Substitution walk-through: a 72-residue minibinder against a DUF1569 domain-containing protein

The target is a DUF1569 domain-containing protein from Bacteroidota.

Target sequence: MKNNLSDPASVQQVCKRLDKLTQGHKNLWGRMNPTEMLLHCNLCNTQLLEAHYDVKKPTAKQYIMKLLGLYLKPHFPKNRKGATRNDTAGTVLAIDFDEQLCRCKAILNRIPRHRKPITLPHPVFGSLTNKEWGRAAWKHMDHHLRQFGV

Starting binder sequence, the first parent sequence: MSLKEEQEKAVQKALEKLKKEGVSPEQINEFKEIIEELYDYYPPGGPSKESVEKFKKDVKIAFKLYLKFINS

Folding the sequences together gives this model.
């Protein structure tokens, strides 16, 4: 399944792009350095795998934004605010780039093996199936890799 | 007319069509929130005519989807 992290081949392609990233890469937009971006991705992807929420029916807004943002638009917008708990900009002083890169690849490789229904609500789209989350997670990783030109 | 005014005019046209459908004020506000999400993809005023045309297309798609959703 192309461009979907529920597919191991898509995970390997994202990992190849991650291997081009260095601690010294400059962002093309936003406020994060590479290590902060990796920590942000690791927090988001861990929440995807481990969160437990009651699944709620999507609102009209959530449903329509899913169709537009997940399927019709090629990329997520560059300056969208994320959840505060995942905002890592300016926070990384003692965090090891190599450790976060290694963790990022390990967490990503868990996604295609995850079989339990994902109950984490997407902040814009609401409740998503595991297949839909695989696409959203791919677009999120693609967004941040493009942020550093990789 | 400026590119920003073209975007605003497309939004007002969609809102007037929704009002003609007799939807509630809450539904009007819900559609406005959808439009605010679209501005994250297409900043007000540009940067190009092409960007503005894509915004207008997405406003029309959002209108059709919203109308189908509330009438289903």
């Amino acid at each position: 399944m192309k461009n979907n992290l529920s597919d191991p081949a898509s995970v390997q392609q994202v990992c190849k792009r991650l291997d081009k990233l260095t601690q010294g890469h400059k962002n093309l937009w936003g406020r994060m350095n590479p290590t902060e971006m990796l920590l942000h991705c690791n927090l988001c992807n861990t929440q995807l795998l481990e969160a437990h929420y009651d699944v709620k029916k999507p609102t009209a807004k959530q449903y329509i934004m899913k169709l537009l943002g997940l399927y019709l638009k090629p990329h997520f917008p560059k300056n969208r605010k994320g959840a505060t708990r995942n905002d890592t900009a300016g926070t990384v002083l003692a965090i090891d780039f190599d450790e976060q890169l290694c963790r990022c690849k390990a967490i990503l490789n868990r996604i295609p093996r995850h079989r339990k229904p994902i109950t984490l609500p997407h902040p814009v789209f609401g409740s998503l199936t595991n297949k839909e989350w695989g696409r959203a997670a791919w677009k999120h990783m693609d967004h941040h890799l493009r942020q550093f030109g990789v | 007319m400026s590119l920003k005014e073209e975007q605003e005019k497309a939004v007002q046209k969609a809102l007037e069509k929704l009002k003609k459908e007799g939807v509630s004020p809450e539904q009007i506000n819900e559609f406005k929130e959808i439009i605010e999400e679209l501005y994250d993809y297409y900043p007000p005023g540009g940067p190009s005519k092409e960007s503005v045309e894509k915004f207008k297309k997405d406003v029309k798609i959002a209108f059709k989807l919203y109308l189908k959703f509330i009438n289903s």

All structures and binding outcomes described here are computed by a model; none has been measured in an experiment.

1. The first variant carries two substitutions in the binder's third helix: aspartate 58 to glutamine and alanine 62 to tyrosine. In the parent sequence, Asp58 forms a salt bridge with the target's Lys73, while the small Ala62 makes only slight contact with target Ile64 and Leu68. The variant scores far below the parent sequence, which stays as it is. The model finds no reliable placement for either new side chain, so there are no new contacts to read. A plausible inference is that neutral glutamine gives up the charge pairing with Lys73 and that bulky tyrosine is hard to fit where alanine sat, but the pair cannot be separated.

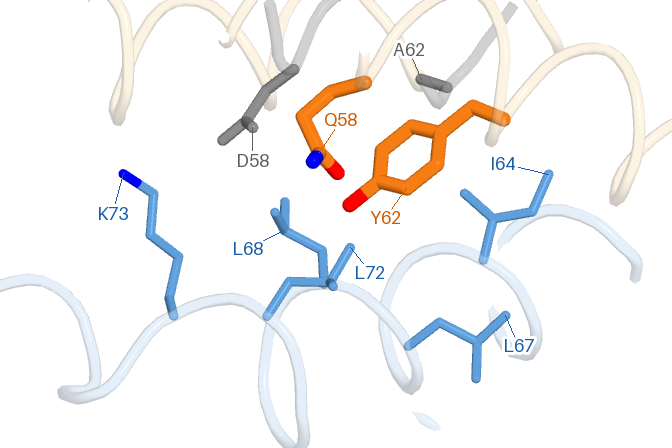
Alanine 62 to tyrosine and aspartate 58 to glutamine, with the old side chains in gray, the new ones in orange, and target residues including Ile64, Leu68 and Lys73 in blue. In every panel, a dashed line is a polar contact in that particular model; the text follows the consensus of the predictions, so the two can differ.

2. Here glutamate 30 becomes aspartate in helix 2, and phenylalanine 69 becomes leucine near the end of helix 3. Glu30 only grazes target Thr59, Ala60 and Lys61; Phe69 packs against target Ala60 and Tyr63. The pair is predicted to be tolerated, scoring about level with the parent sequence, and it is not carried forward. Asp30 now packs on Lys61 and forms a salt bridge with it, and Leu69 keeps its neighbors while adding Ile64. Binder Leu38 also gains packing on target Leu68. Against that, binder Glu37 loses its packing and salt bridge with Lys61, and binder Asp40 no longer packs on target Arg80. The likely reading is that these gains and losses roughly cancel.

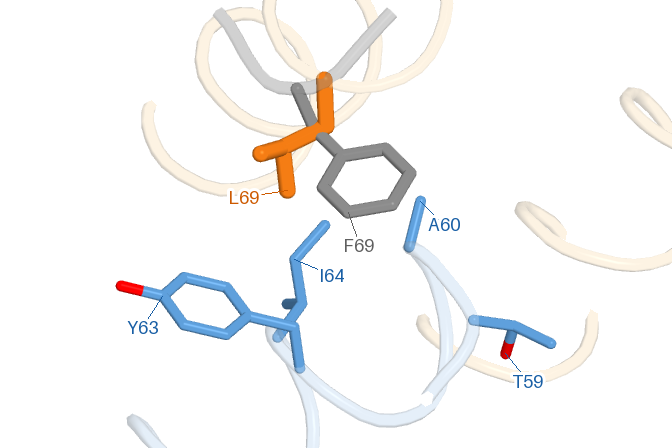
Phenylalanine 69 to leucine, shown with target Thr59, Ala60, Tyr63 and Ile64.

3. Two helix 2 substitutions come next: glutamate 30 to arginine and leucine 38 to proline. As before, Glu30 lies lightly against target Thr59, Ala60 and Lys61, and Leu38 just reaches target Leu68. This variant is far less likely to bind, by the model, and the parent sequence is kept. Neither new residue has a dependable predicted position. Proline commonly disrupts the middle of a helix, which may be the larger problem, although arginine also brings positive charge toward the positive Lys61. Nothing here isolates one from the other.

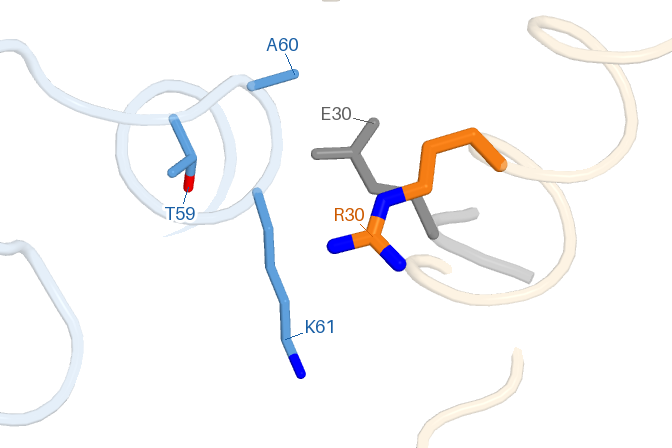
Glutamate 30 to arginine, shown with target Thr59, Ala60 and Lys61.

4. The next variant shortens two acidic residues of helix 2: glutamate 30 to aspartate and glutamate 37 to aspartate. Glu30 has its slight contacts around Lys61. Glu37 does more, packing on target Lys61 and Met65 and forming salt bridges with both Lys61 and Arg80. The pair is computed to be unfavorable, and the parent sequence does not change. Asp37 keeps the salt bridge with Lys61 and the packing on Met65 but loses Arg80, while Asp30 holds no lasting contact with the target. Binder Leu65 does gain packing on target Leu68. Aspartate's shorter side chain probably reaches less of the target, though the two positions were changed together.

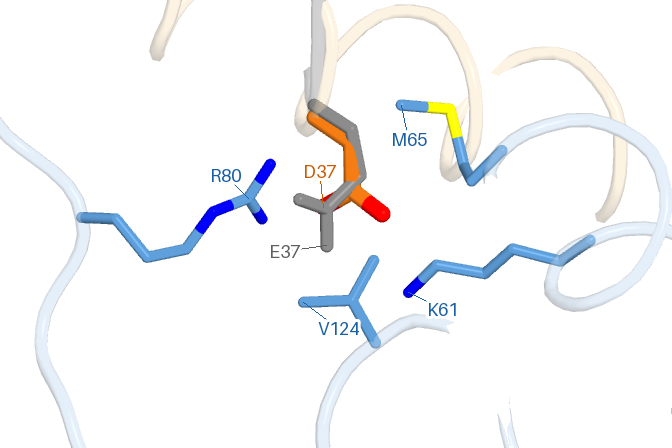
Glutamate 37 to aspartate, shown with target Lys61, Met65, Arg80 and Val124.

5. Position 37 changes again, this time from glutamate to phenylalanine, together with glycine 45 to glutamate in a loop. Glu37 has the contacts just described, including its two salt bridges; Gly45 has no lasting contact with the target. The variant scores above the parent sequence, and both substitutions are carried forward. Phe37 packs on target Met65, Gly69, Val124 and Phe125, a largely nonpolar set, while Glu45 still touches nothing consistently. Elsewhere, binder Glu30 gains packing on Lys61 and a side-chain hydrogen bond to its backbone, and Leu38 packs on Leu68. Some packing by binder Asp40, Tyr42 and Ile61 is lost. The inference is that a large aromatic side chain suits these nonpolar neighbors better than a charged one, with any share owed to Glu45 unknown.

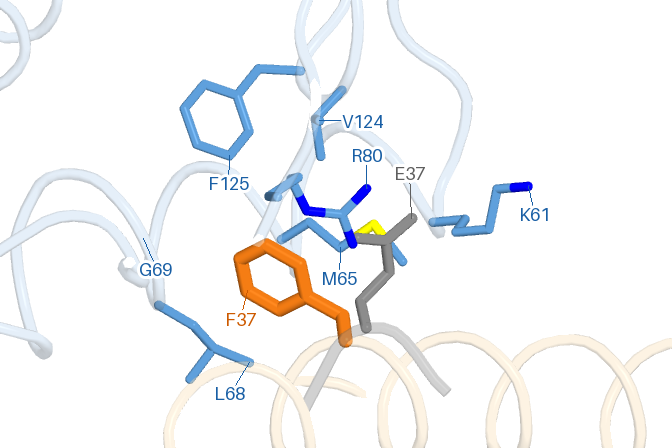
Glutamate 37 to phenylalanine, shown with target Met65, Gly69, Arg80, Val124, Phe125 and others nearby.

6. On this new parent sequence, glutamate 30 becomes aspartate and lysine 54, in helix 3, becomes glutamate. Glu30 now packs on target Ala60 and Lys61 and hydrogen-bonds to the Lys61 backbone; Lys54 has no steady target contact. The pair is predicted to be advantageous, and both substitutions join the parent sequence. Asp30 keeps only its packing on Lys61, so this position shows fewer contacts than before. Glu54 comes lightly against target Lys73, and binder Tyr66 gains packing on target Ile64. Replacing a positive residue with a negative one near Lys73 may help through charge, but the contacts do not settle which substitution matters.

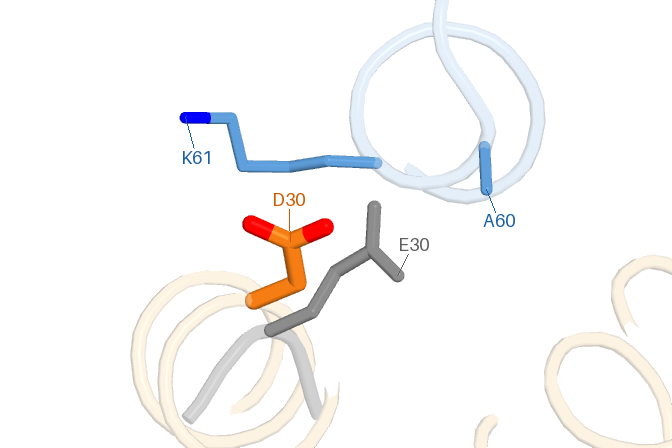
Glutamate 30 to aspartate, shown with target Ala60 and Lys61.

7. This variant pairs glutamate 6 to glutamine in helix 1 with aspartate 58 to phenylalanine in helix 3. Glu6 does not touch the target steadily, whereas Asp58 holds its salt bridge with target Lys73. The result scores below the parent sequence, which is retained. Phe58 packs on Lys73 but cannot form the salt bridge, and Gln6 remains without contact. Binder Tyr41 gains a side-chain hydrogen bond to the backbone of target His75, yet packing is lost between binder Phe37 and target Phe125, Ile61 and Leu72, and Leu65 and Ile64. Losing the charge pairing with Lys73 is a reasonable partial explanation.

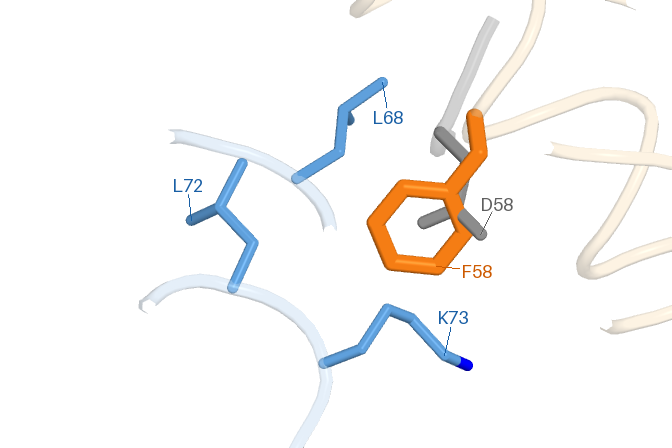
Aspartate 58 to phenylalanine, shown with target Leu68, Leu72 and Lys73.

8. Lysine 17 to threonine, in helix 1, is combined with phenylalanine 69 to leucine, in helix 3. Lys17 makes no lasting contact with the target; Phe69 packs on target Ala60 and Tyr63. Together they are computed to be unfavorable, so neither is kept. Leu69 retains both neighbors and adds Ile64, and Thr17 touches nothing steadily. The contact list alone therefore does not explain the drop. Losing an aromatic ring beside Tyr63 could contribute, but the same leucine was tolerated in variant 2, in a different background and with a different partner.

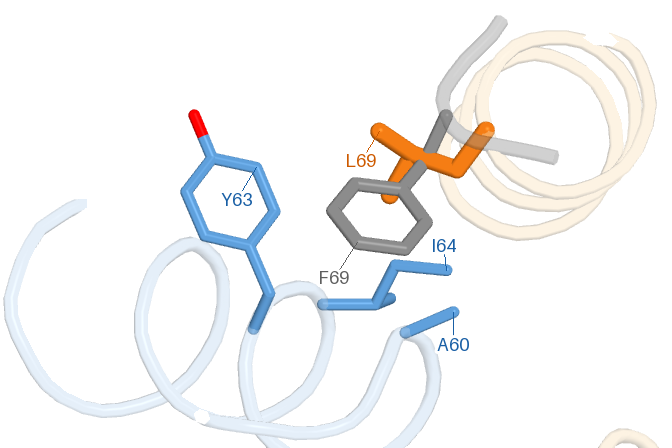
Phenylalanine 69 to leucine, shown with target Ala60, Tyr63 and Ile64.

9. Phenylalanine 37 to lysine is introduced with aspartate 58 to glutamate. Phe37 packs on target Met65, Gly69, Val124 and Phe125, and Asp58 forms its salt bridge with target Lys73. The model places this variant far below the parent sequence, which stands. Neither new side chain is positioned with confidence. A charged lysine is likely a poor match for the nonpolar neighbors of residue 37, and its charge is the same as that of nearby Arg80. Glutamate 58 keeps the negative charge, but its own effect cannot be told apart.

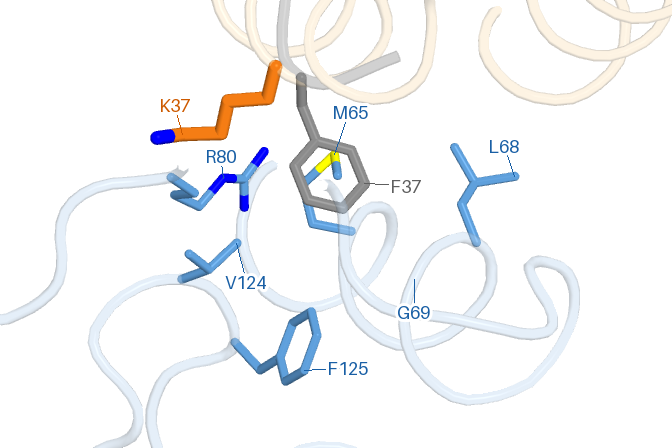
Phenylalanine 37 to lysine, shown with target Met65, Leu68, Gly69, Arg80, Val124 and Phe125.

10. The substitutions now are glutamate 33 to methionine in helix 2 and leucine 65 to serine in helix 3. Glu33 packs on target Lys61 and forms a salt bridge with it; Leu65 packs on target Ile64 and Leu67. The pair is less likely to bind, by the model, and is set aside. Met33 still packs on Lys61 but has no charge to pair with it, and Ser65 only brushes Ile64 and Leu67. Binder Phe37 also trades packing on Phe125 for packing on Arg80. Both changes plausibly cost something: one removes a charge pairing, the other a nonpolar side chain.

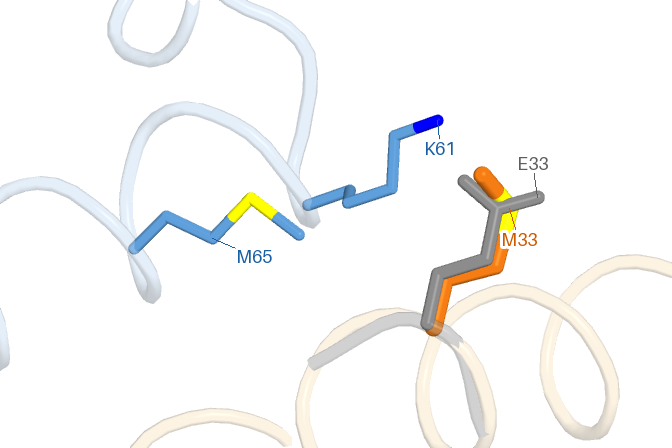
Glutamate 33 to methionine, shown with target Lys61 and Met65.

11. Two aromatic residues of helix 3 change together: tyrosine 66 to phenylalanine and phenylalanine 69 to leucine. Tyr66 packs on target Ile64, and Phe69 on target Ala60 and Tyr63. The variant scores below the parent sequence, which remains in place. Yet Phe66 still packs on Ile64, Leu69 keeps its contacts and adds Ile64, and binder Asp30 even gains a salt bridge with Lys61. The contacts give no clear reason for the decline.

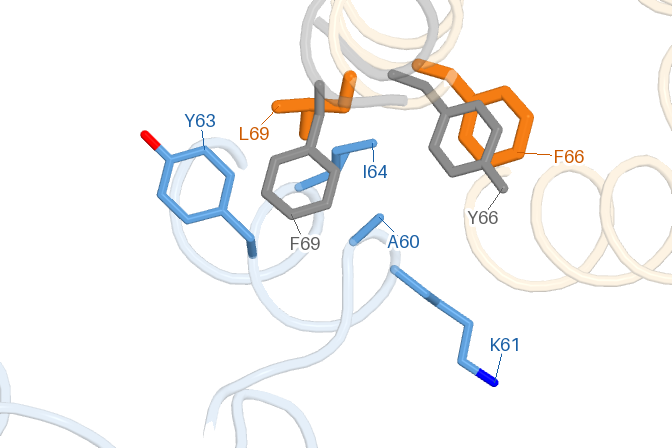
Phenylalanine 69 to leucine and tyrosine 66 to phenylalanine, shown with target Ala60, Lys61, Tyr63 and Ile64.

12. Aspartate 40 to glutamate in helix 2 is joined by tyrosine 66 to methionine in helix 3. Asp40 packs on target Pro77 and forms a salt bridge with target Arg80, while Tyr66 packs on Ile64. The pair is predicted to be tolerated, with no real change in score, and the parent sequence carries on without it. Glu40 keeps the salt bridge and also packs on Arg80; Met66 still packs on Ile64, where binder Phe69 now packs too. Preserving the negative charge at 40 and a nonpolar contact at 66 probably accounts for the even result.

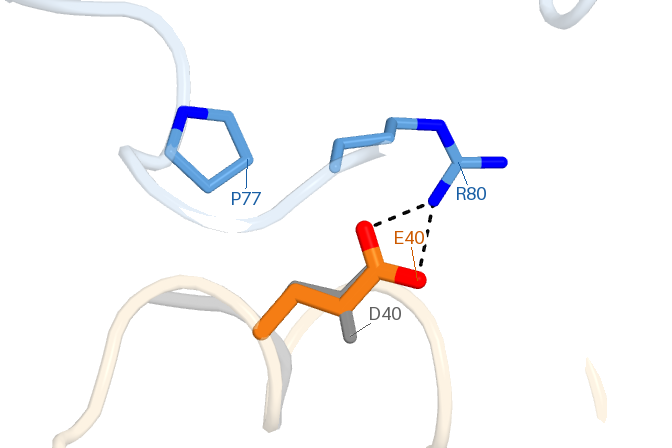
Aspartate 40 to glutamate, shown with target Pro77 and Arg80.

13. In helix 2, aspartate 30 is replaced by tyrosine and leucine 38 by asparagine. Asp30 packs on target Lys61, and Leu38 on target Leu68. This combination is predicted to be strongly damaging, and the parent sequence is unchanged. The model gives no trustworthy position for either new residue. Polar asparagine is likely a poor partner for Leu68, and tyrosine removes a negative charge beside Lys61, but the size of the drop cannot be assigned to either.

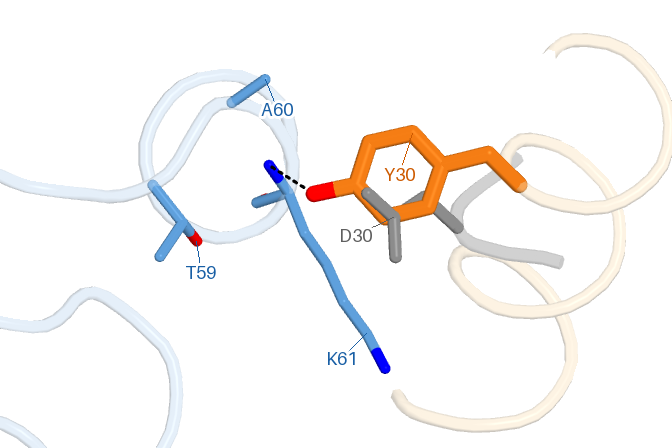
Aspartate 30 to tyrosine, shown with target Thr59, Ala60 and Lys61.

14. The next pair is aspartate 30 to asparagine and phenylalanine 37 to tyrosine. Asp30 packs on target Lys61; Phe37 packs on target Met65, Gly69, Val124 and Phe125. The variant scores level with the parent sequence and does not replace it. Tyr37 keeps Met65, Gly69 and Val124 and exchanges Phe125 for Arg80, while Asn30 is left with slight contact to Lys61. Tyrosine retains the aromatic ring, which may be why the change at 37 is absorbed.

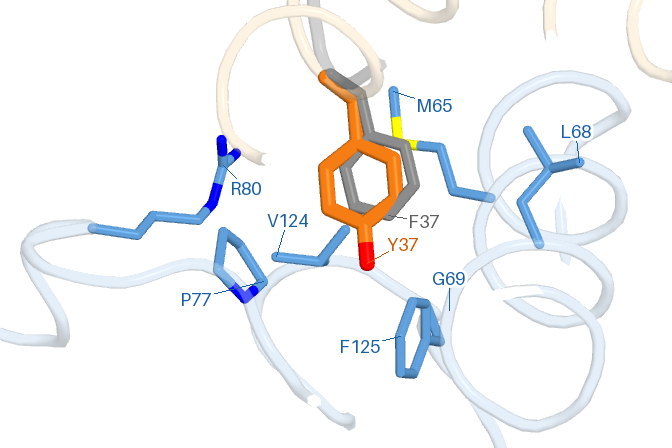
Phenylalanine 37 to tyrosine, shown with target Met65, Gly69, Arg80, Val124, Phe125 and others nearby.

15. Glutamate 33 to methionine returns, now with tyrosine 66 to leucine. Glu33 packs on and forms a salt bridge with target Lys61, and Tyr66 packs on target Ile64. The pair is computed to be unfavorable, and the parent sequence is kept. Met33 again packs on Lys61 without the salt bridge, Leu66 still packs on Ile64, and binder Phe69 loses its packing on target Tyr63. The missing charge pairing at Lys61 is the simplest inference, as in variant 10, though once more a second substitution is present.

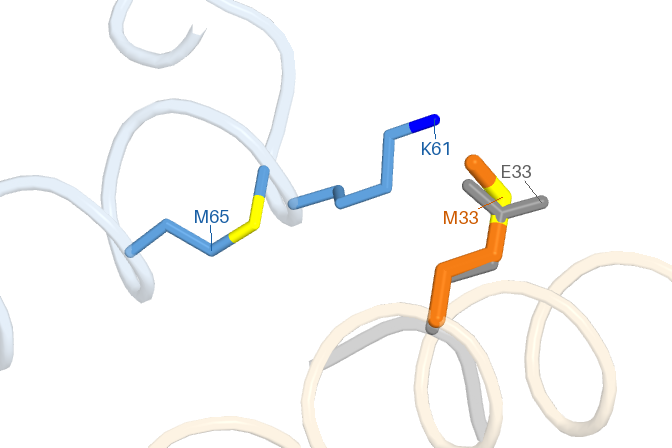
Glutamate 33 to methionine, shown with target Lys61 and Met65.

16. Finally, aspartate 30 goes back to glutamate while phenylalanine 37 becomes methionine. Asp30 packs on target Lys61, and Phe37 has its four neighbors, Met65, Gly69, Val124 and Phe125. The variant scores below the parent sequence. Met37 packs on Lys61, Met65 and Val124, and its backbone hydrogen-bonds to Arg80, but contact with Gly69 and Phe125 is gone. Glu30 only skims Thr59, Ala60 and Lys61. Binder Glu33 and Leu38 lose packing on Lys61 and Leu68, while Phe69 gains Thr59. Methionine is nonpolar but lacks an aromatic ring, which may be part of the cost.

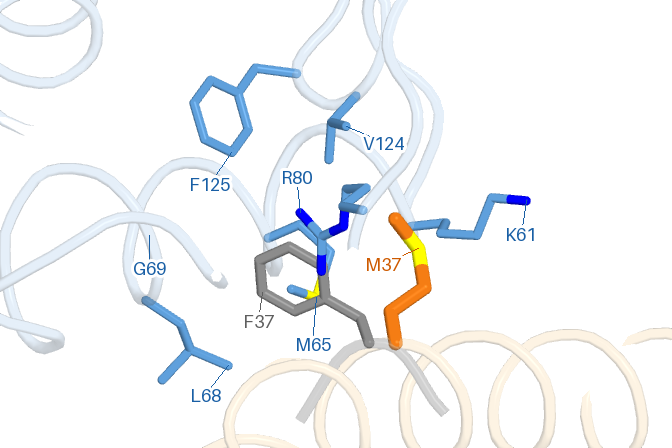
Phenylalanine 37 to methionine, shown with target Lys61, Met65, Gly69, Arg80, Val124, Phe125 and others nearby.

The best design overall is the parent sequence set by variant 6. It differs from the start by glutamate 30 to aspartate, glutamate 37 to phenylalanine, glycine 45 to glutamate and lysine 54 to glutamate, and it scores far above that start, by the model.

Final binder sequence: MSLKEEQEKAVQKALEKLKKEGVSPEQINDFKEIIEFLYDYYPPEGPSKESVEEFKKDVKIAFKLYLKFINS

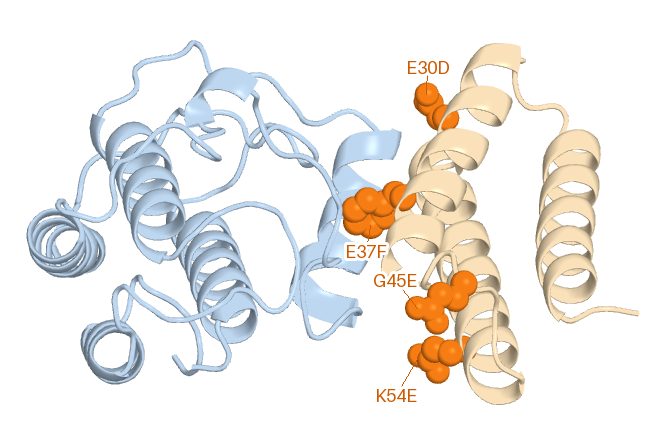
The whole final complex, with the target in pale blue, the binder in pale orange, and the side chains that differ from the start as orange spheres.

What this target wants from a binder, so far as the predictions show, is a nonpolar core edged with negative charge. At position 37 they favor an aromatic residue facing target Met65, Gly69 and Val124: phenylalanine came in with a gain and tyrosine was tolerated, while aspartate, lysine and methionine all appeared in losing pairs. Leucine is favored at 38 and 65, where proline, asparagine and serine accompanied losses. Position 66 needs a nonpolar contact with Ile64, but its preference is unsettled, since methionine was tolerated while phenylalanine and leucine sat in weaker pairs. Phenylalanine at 69 looks the safer choice, as leucine there ranged from neutral to unfavorable.

Around that core, the target's Lys61, Lys73 and Arg80 favor acidic partners: glutamate at 33, aspartate at 58, and aspartate or glutamate at 40. Position 30 is less clear. Aspartate sits in the best design and asparagine was tolerated, but arginine and tyrosine appeared only in steep losses. Binder Ile34, Tyr41, Tyr42 and Ile61 also contact the target but were never varied, so keeping them is a cautious default.

The predictions advise against placing positive charge at 30 or 37, removing the acidic residues at 33 or 58, putting proline within helix 2, and adding bulk at Ala62. Because every variant changed two positions at once, each of these lessons is a lead to test one substitution at a time.